The target is a STAS/SEC14 domain-containing protein from Hymenobacteraceae.

Target sequence: MRKTYYASAGLTLDYDQGQKTAYAVWNGFLNSQEFKEATLKCLQLMEEEGVVRWLADNRKMKAIRQADQHWFVENIMPRMLQSTLRRMATLVSEDMFNKMAVDQIMQRIEQPDHLVLRDFNDEAQALAWLMMPLTEQGQRNSKESNG

Starting minibinder: MLNEKESFELAEEYVKKMSDKFKKSLIDSIRHGQLDVAADKVDMYLKMHGKKAPKEYLEKFVKEYAKEVLS

All structures and outcomes here are computed, and none has been checked by experiment.

## Variant 1: K16R

What does K16R do in the binder's first helix?

Prediction: The ranking is essentially unchanged. Neither lysine nor arginine makes a lasting contact with the target here, and the swap preserves the positive charge. The starting sequence remains the best design so far.

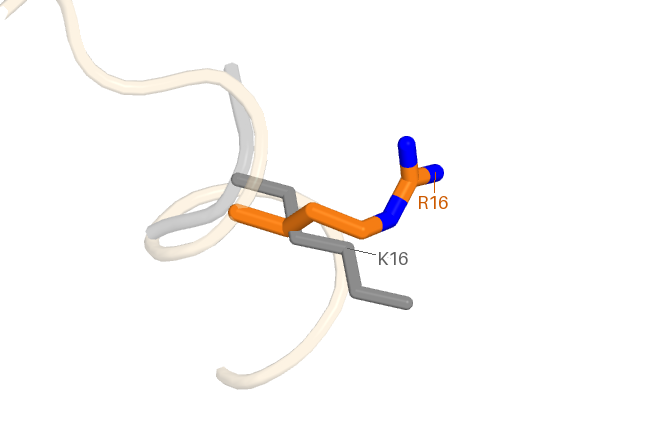
K16R is shown with the old side chain in gray and the new one in orange; target residues, blue in these close-ups, are too distant to appear here. Each close-up shows one of several predicted models, with close polar atoms joined by dashes; the text counts only contacts that most of the models share.

## Variant 2: Y45F

How does Y45F, in helix 3, compare?

Prediction: It ranks about level and is not kept. Both rings rest against the target's Phe97, which suggests that the aromatic ring supplies the contact and the hydroxyl adds little.

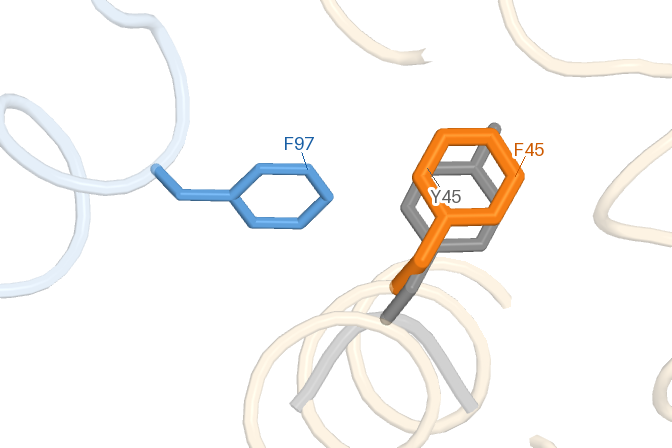
Y45F is shown beside the target's Phe97.

## Variant 3: D28P

What happens with D28P in helix 2?

Prediction: It ranks far lower. The binder's Asp28 forms a salt bridge with the target's Lys62, whereas the proline variant cannot be placed reliably on the target. Proline removes the charge and tends to disrupt helices, and either effect could be responsible.

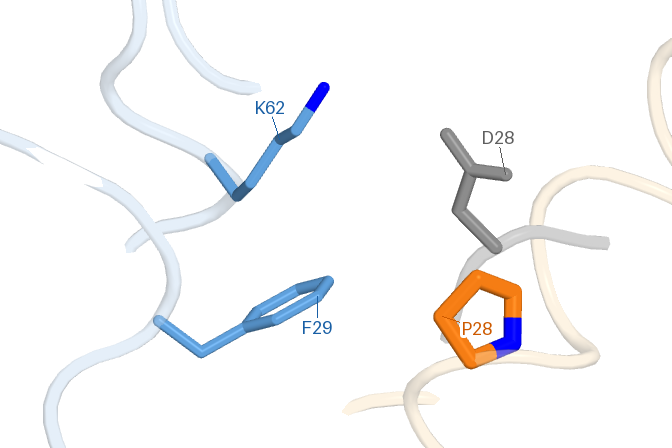
D28P is shown with the target's Phe29 and Lys62.

## Variant 4: Q34T + D36N + M48F

How does the binder fare with Q34T + D36N + M48F?

Prediction: The calculation strongly disfavors the set and finds no dependable binding arrangement. Beforehand, the binder's loop residue Gln34 lies against target Phe29, while in helix 3 its Asp36 pairs with target Arg65 and its Met48 meets target Met100. Asparagine cannot form that salt bridge, and phenylalanine is stiffer than methionine, but the effects cannot be separated.

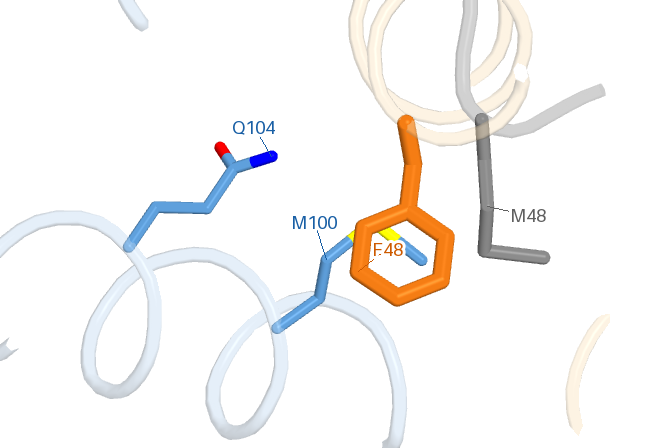
M48F is shown near the target's Met100 and Gln104.

## Variant 5: F22R

What is the effect of F22R in helix 2?

Prediction: It underperforms badly in silico. The binder's Phe22 nestles against the target's Met96, Phe97 and Met100, and with arginine the complex becomes uncertain. A charged group is probably a poor substitute for a ring on this hydrophobic patch.

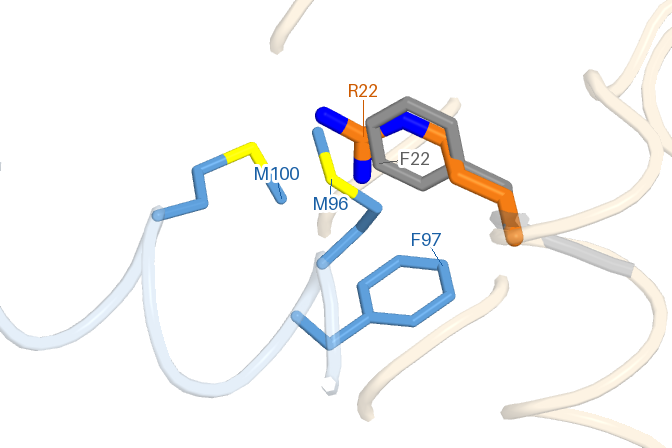
F22R, overlaid on the earlier design's pose, is shown with the target's Met96, Phe97 and Met100.

## Variant 6: K41Y

Where does K41Y, in helix 3, rank?

Prediction: It ranks higher and becomes the best design so far. The binder's Lys41 forms a salt bridge with target Asp95 and leans on target Phe97. Tyrosine keeps the Phe97 contact, lies against target Ala63, and hydrogen bonds to both Asp95 and the Ala63 backbone. A ring with a polar tip seems to suit this partly hydrophobic, partly polar spot.

Nearby, the binder's Ser25 switches its hydrogen bond from target Asp95 to the backbone of target Met96. Its Ser29 now meets target Phe29, and its Gln34 gains a hydrogen bond to target Arg65.

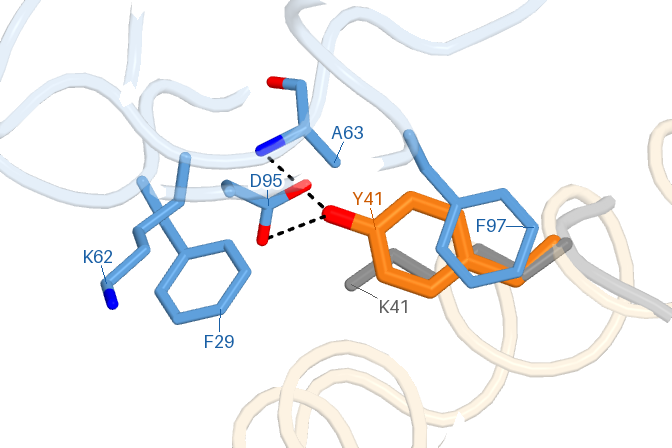
K41Y is shown among the target's Phe29, Lys62, Ala63, Asp95 and Phe97.

## Variant 7: F22W + S25H + K47L

What follows when F22W + S25H + K47L is added to the Tyr41 design?

Prediction: The ranking drops steeply, and the binder's placement is unresolved. Before the edits, its Phe22 and Ser25 sit against the target's Met96 and Phe97, while its Lys47 only grazes target Gln66. The larger tryptophan and histidine may crowd the helix 2 contact, though no single edit can be blamed.

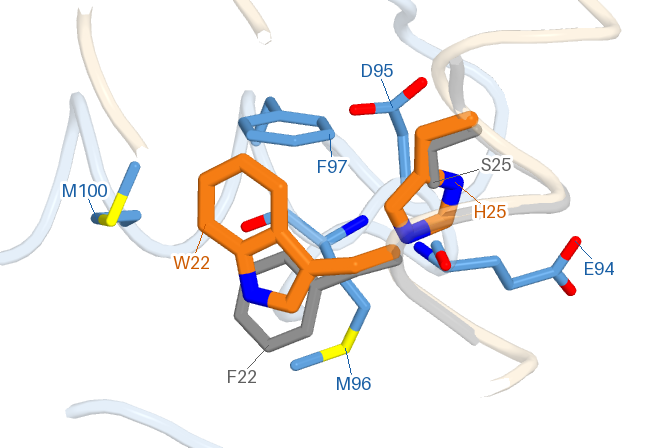
S25H and F22W, overlaid on the earlier design's pose, are shown with the target's Glu94, Asp95, Met96, Phe97 and Met100.

## Variant 8: F22Y + V37T + D40R

What does the calculation make of F22Y + V37T + D40R?

Prediction: The combination is heavily disfavored and yields no trustworthy complex. It adds hydroxyls at the binder's Phe22, which touches target Met96 and Phe97, and Val37, which touches target Ala63 and Arg65. It also replaces the binder's Asp40, a hydrogen-bond partner of target Gln66, with a positive charge near target Arg65. Any of these could contribute.

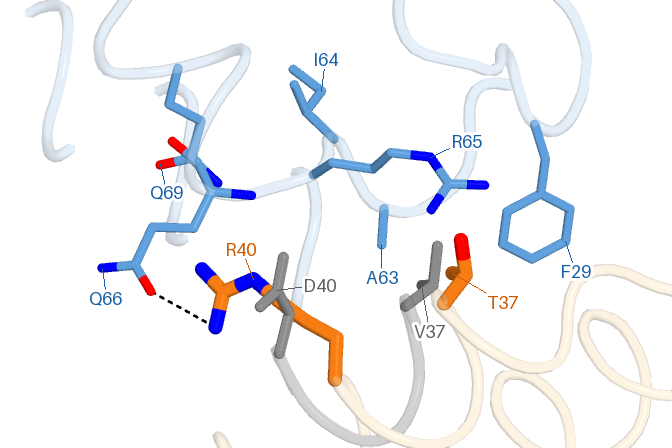
D40R and V37T are shown with the target's Phe29, Ala63, Ile64, Arg65, Gln66 and Gln69.

## Variant 9: L26N + M48I + K55R

How does L26N + M48I + K55R perform?

Prediction: It falls far below the best design so far, with no reliable docking. The binder's Leu26 and, in helix 4, Lys55 only brush the target's Phe97 and Gln66, respectively, while its Met48 lies against target Met100. A polar residue at 26 or a branched one at 48 might disturb hydrophobic packing, but their shares are unknown.

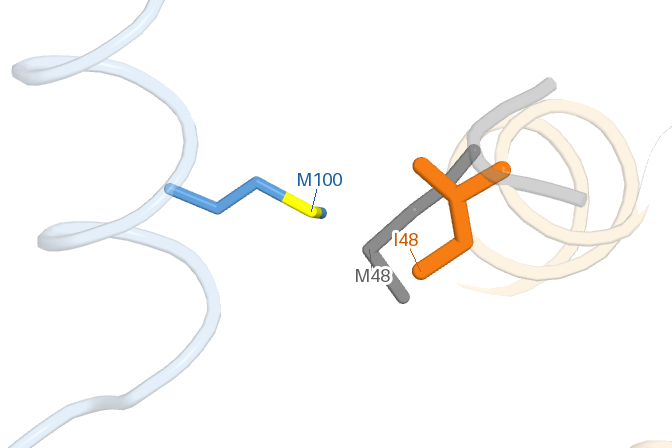
M48I is shown beside the target's Met100.

## Variant 10: L26T

What does L26T do on its own in helix 2?

Prediction: It is expected to hurt greatly, leaving the binding geometry uncertain. The faint contact between the binder's Leu26 and target Phe97 does not explain so large an effect. Leucine may instead support the binder's own fold, a job that a smaller, more polar side chain would do poorly.

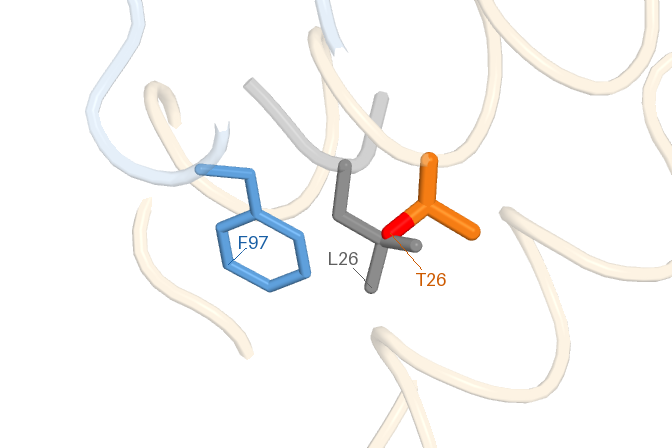
L26T is shown near the target's Phe97.

## Variant 11: D40L

How does D40L, in helix 3, change the picture?

Prediction: It is predicted to weaken binding. The binder's Asp40 hydrogen bonds to the backbone and side chain of target Gln66. Leucine lies against target Arg65 and Gln66 but cannot make those side-chain bonds. The binder also loses its Asp28 salt bridge to target Lys62 and its Gln34 bond to target Arg65. New nonpolar contacts, from binder Val37 to target Phe29 and binder Met44 to target Phe97, apparently do not compensate.

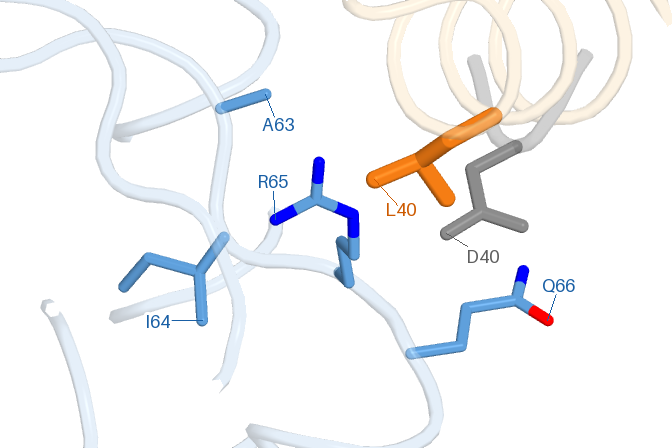
D40L is shown with the target's Ala63, Ile64, Arg65 and Gln66.

## Variant 12: S25W + D40V + Y41W

What comes of S25W + D40V + Y41W?

Prediction: The variant ranks much lower, and its position on the target is unclear. The edits remove the side chains through which the binder's Ser25, Asp40 and Tyr41 hydrogen bond to the target's Met96, Gln66, Ala63 and Asp95. Lost polar contacts and two bulky tryptophans near target Phe97 are both plausible causes.

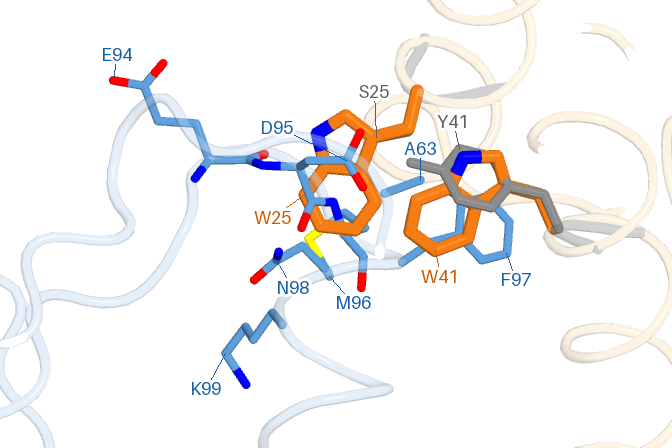
Y41W and S25W, overlaid on the earlier design's pose, are shown with the target's Ala63 and its stretch from Glu94 to Lys99.

## Variant 13: S29K

What is the outcome of S29K in helix 2?

Prediction: It underperforms by a wide margin. The binder's small Ser29 fits against the target's Phe29, but no convincing complex emerges with lysine. There is probably too little room for a long, charged side chain.

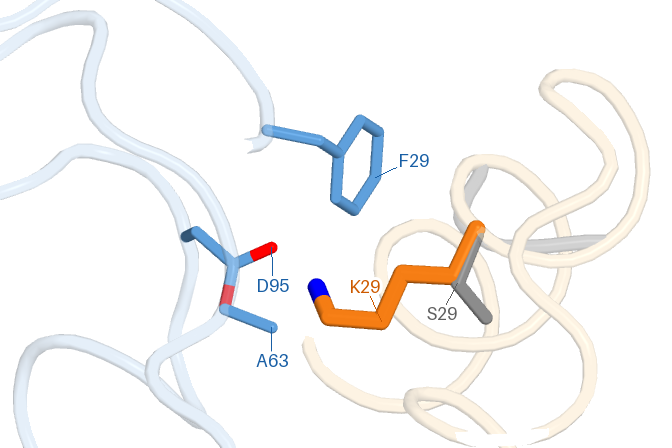
S29K, overlaid on the earlier design's pose, is shown with the target's Phe29, Ala63 and Asp95.

## Variant 14: S25D + L26N + D28R

How does helix 2 respond to S25D + L26N + D28R?

Prediction: The set is strongly disfavored, with no settled binding mode. Aspartate replaces the binder's Ser25 beside target Phe97 and near the acidic target Asp95. Arginine at binder position 28 turns a salt bridge with target Lys62 into possible repulsion, and Leu26, which proved sensitive alone, is also lost. These effects cannot be disentangled.

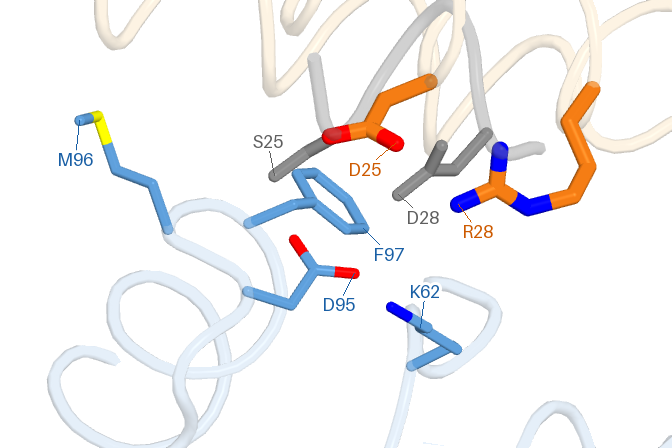
S25D and D28R are shown with the target's Lys62, Asp95, Met96 and Phe97.

## Variant 15: L26F + D36K + M48E

Where does L26F + D36K + M48E land?

Prediction: It ranks far lower and cannot be docked with confidence. The binder's Asp36, which pairs with target Arg65, has its charge reversed. Its Met48, against target Met100, becomes acidic, and its Leu26, at the edge of target Phe97, grows bulkier. Each could be costly, but this variant isolates none.

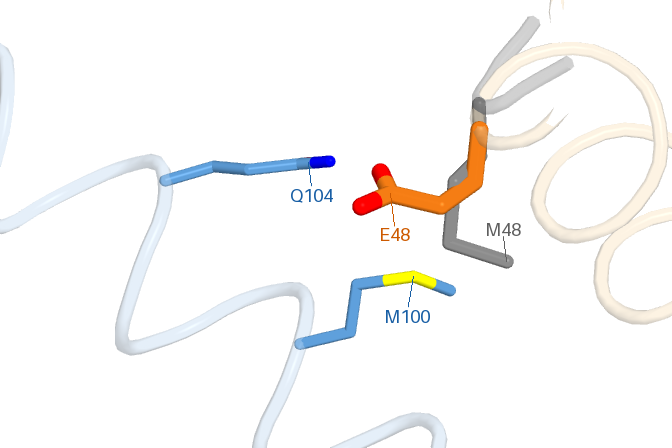
M48E is shown near the target's Met100 and Gln104.

## Variant 16: K16R + S29A + Y41K

What results from K16R + S29A + Y41K?

Prediction: It far outperforms the Tyr41 design in silico and becomes the best design so far. The binder's Arg16 stays clear of the target, and its Ala29 lies against target Phe29, as serine did. The restored Lys41 touches target Ala63 and Phe97, and hydrogen bonds to the backbone of target Ile64 in place of tyrosine's bonds to Ala63 and Asp95. The binder's Phe22 regains target Met100, and its Ser25 bonds to target Asp95 again, although its Asp28 now sits near that like charge.

With lysine restored, this design differs from variant 1 only by S29A. Since variant 1 ranks level with the start, that points to alanine as the source of the gain over the starting design, at least alongside Arg16. Being small, nonpolar and helix-favoring, it may both steady helix 2 and suit the target's aromatic ring.

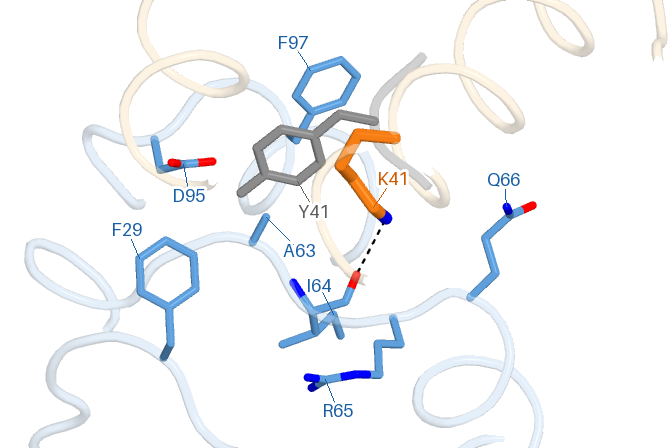
Y41K is shown with the target's Phe29, Ala63, Ile64, Arg65, Gln66, Asp95 and Phe97.

## Variant 17: H32E + Y45F + K47R

How does H32E + Y45F + K47R affect the Ala29 design?

Prediction: The set is expected to hurt. The binder's Glu32 and Phe45 still meet target Phe29 and Phe97, respectively, but Arg47 loses lysine's light touch on target Gln66. The binder's unedited Asp40 also gives up its contact with target Arg65 and some of its hydrogen bonding to Gln66. Y45F was neutral earlier, which casts suspicion on the other edits without settling the matter.

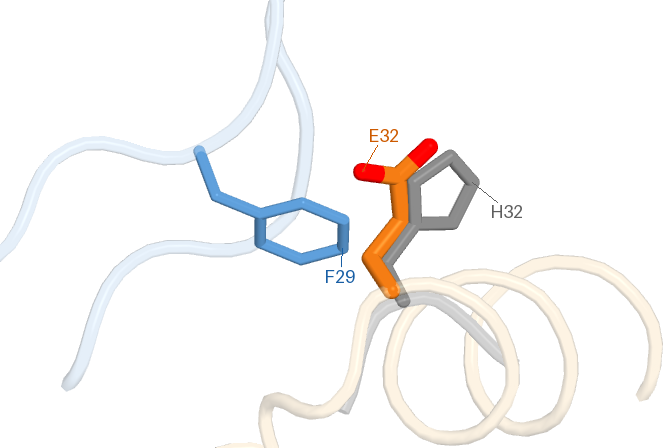
H32E is shown beside the target's Phe29.

## Variant 18: D40E

What difference does D40E make in helix 3?

Prediction: It is predicted to weaken binding sharply. Glutamate keeps a hydrogen bond to the backbone of target Gln66, but loses aspartate's other bonds to that residue and its contact with target Arg65. The binder's Asp43 and Met44 lose their Gln66 contacts too, while its Gln34 gains a bond to Arg65. With the charge unchanged, the extra length seems to spoil a precise fit.

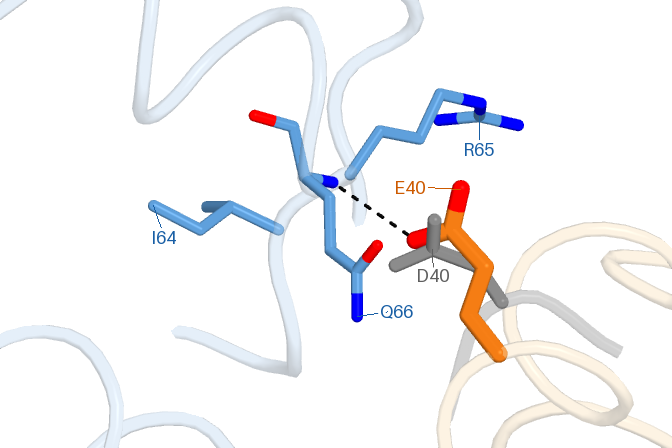
D40E is shown with the target's Ile64, Arg65 and Gln66.

## Variant 19: Q34N

What does Q34N do in the loop between helices 2 and 3?

Prediction: It ranks lower and is not kept. Glutamine and the shorter asparagine both rest against the target's Phe29, so the contacts do not explain the decline.

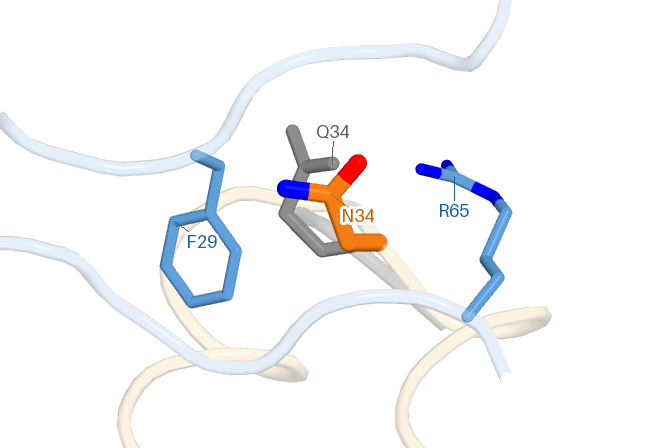
Q34N is shown with the target's Phe29 and Arg65.

## What the predictions favor

The best design overall is variant 16, which differs from the start by K16R + S29A and ranks far above it, with a confidently modelled interface.

Final sequence: MLNEKESFELAEEYVRKMSDKFKKSLIDAIRHGQLDVAADKVDMYLKMHGKKAPKEYLEKFVKEYAKEVLS

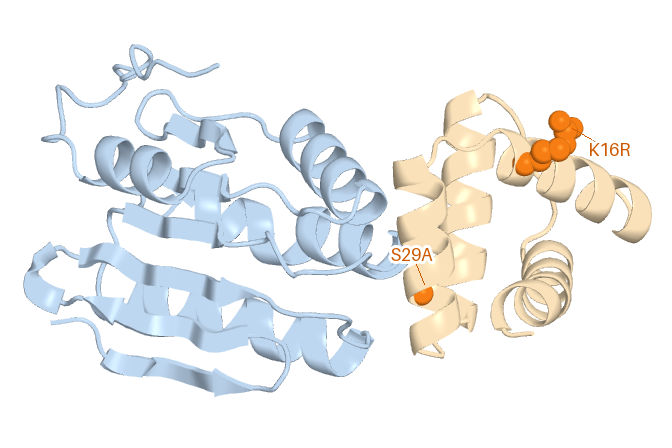
The final complex shows the target in pale blue and the binder in pale orange, with the side chains changed by K16R + S29A as orange spheres.

The predictions favor hydrophobic cover for the target's Met96, Phe97 and Met100, supplied mainly by the binder's Phe22, Met44, Met48 and an aromatic ring at 45. Against the target's Phe29, they favor a small, nonpolar residue at binder position 29, flanked by His32 and Gln34.

The polar contacts appear to need both the right charge and the right length. The binder's Asp40 is preferred to leucine or glutamate at target Gln66, which binder Asp43 also engages. The binder's Asp28 and Asp36 pair with target Lys62 and Arg65, and its Ser25 bonds to target Asp95. Binder position 41 accepts lysine or tyrosine, each offering a nonpolar body for target Phe97 and a polar tip, though tyrosine is untested with Ala29.

The single edits argue against arginine at binder position 22, proline at 28, lysine at 29 and a shorter amide at 34. They also favor keeping Leu26, despite how little of the target it touches.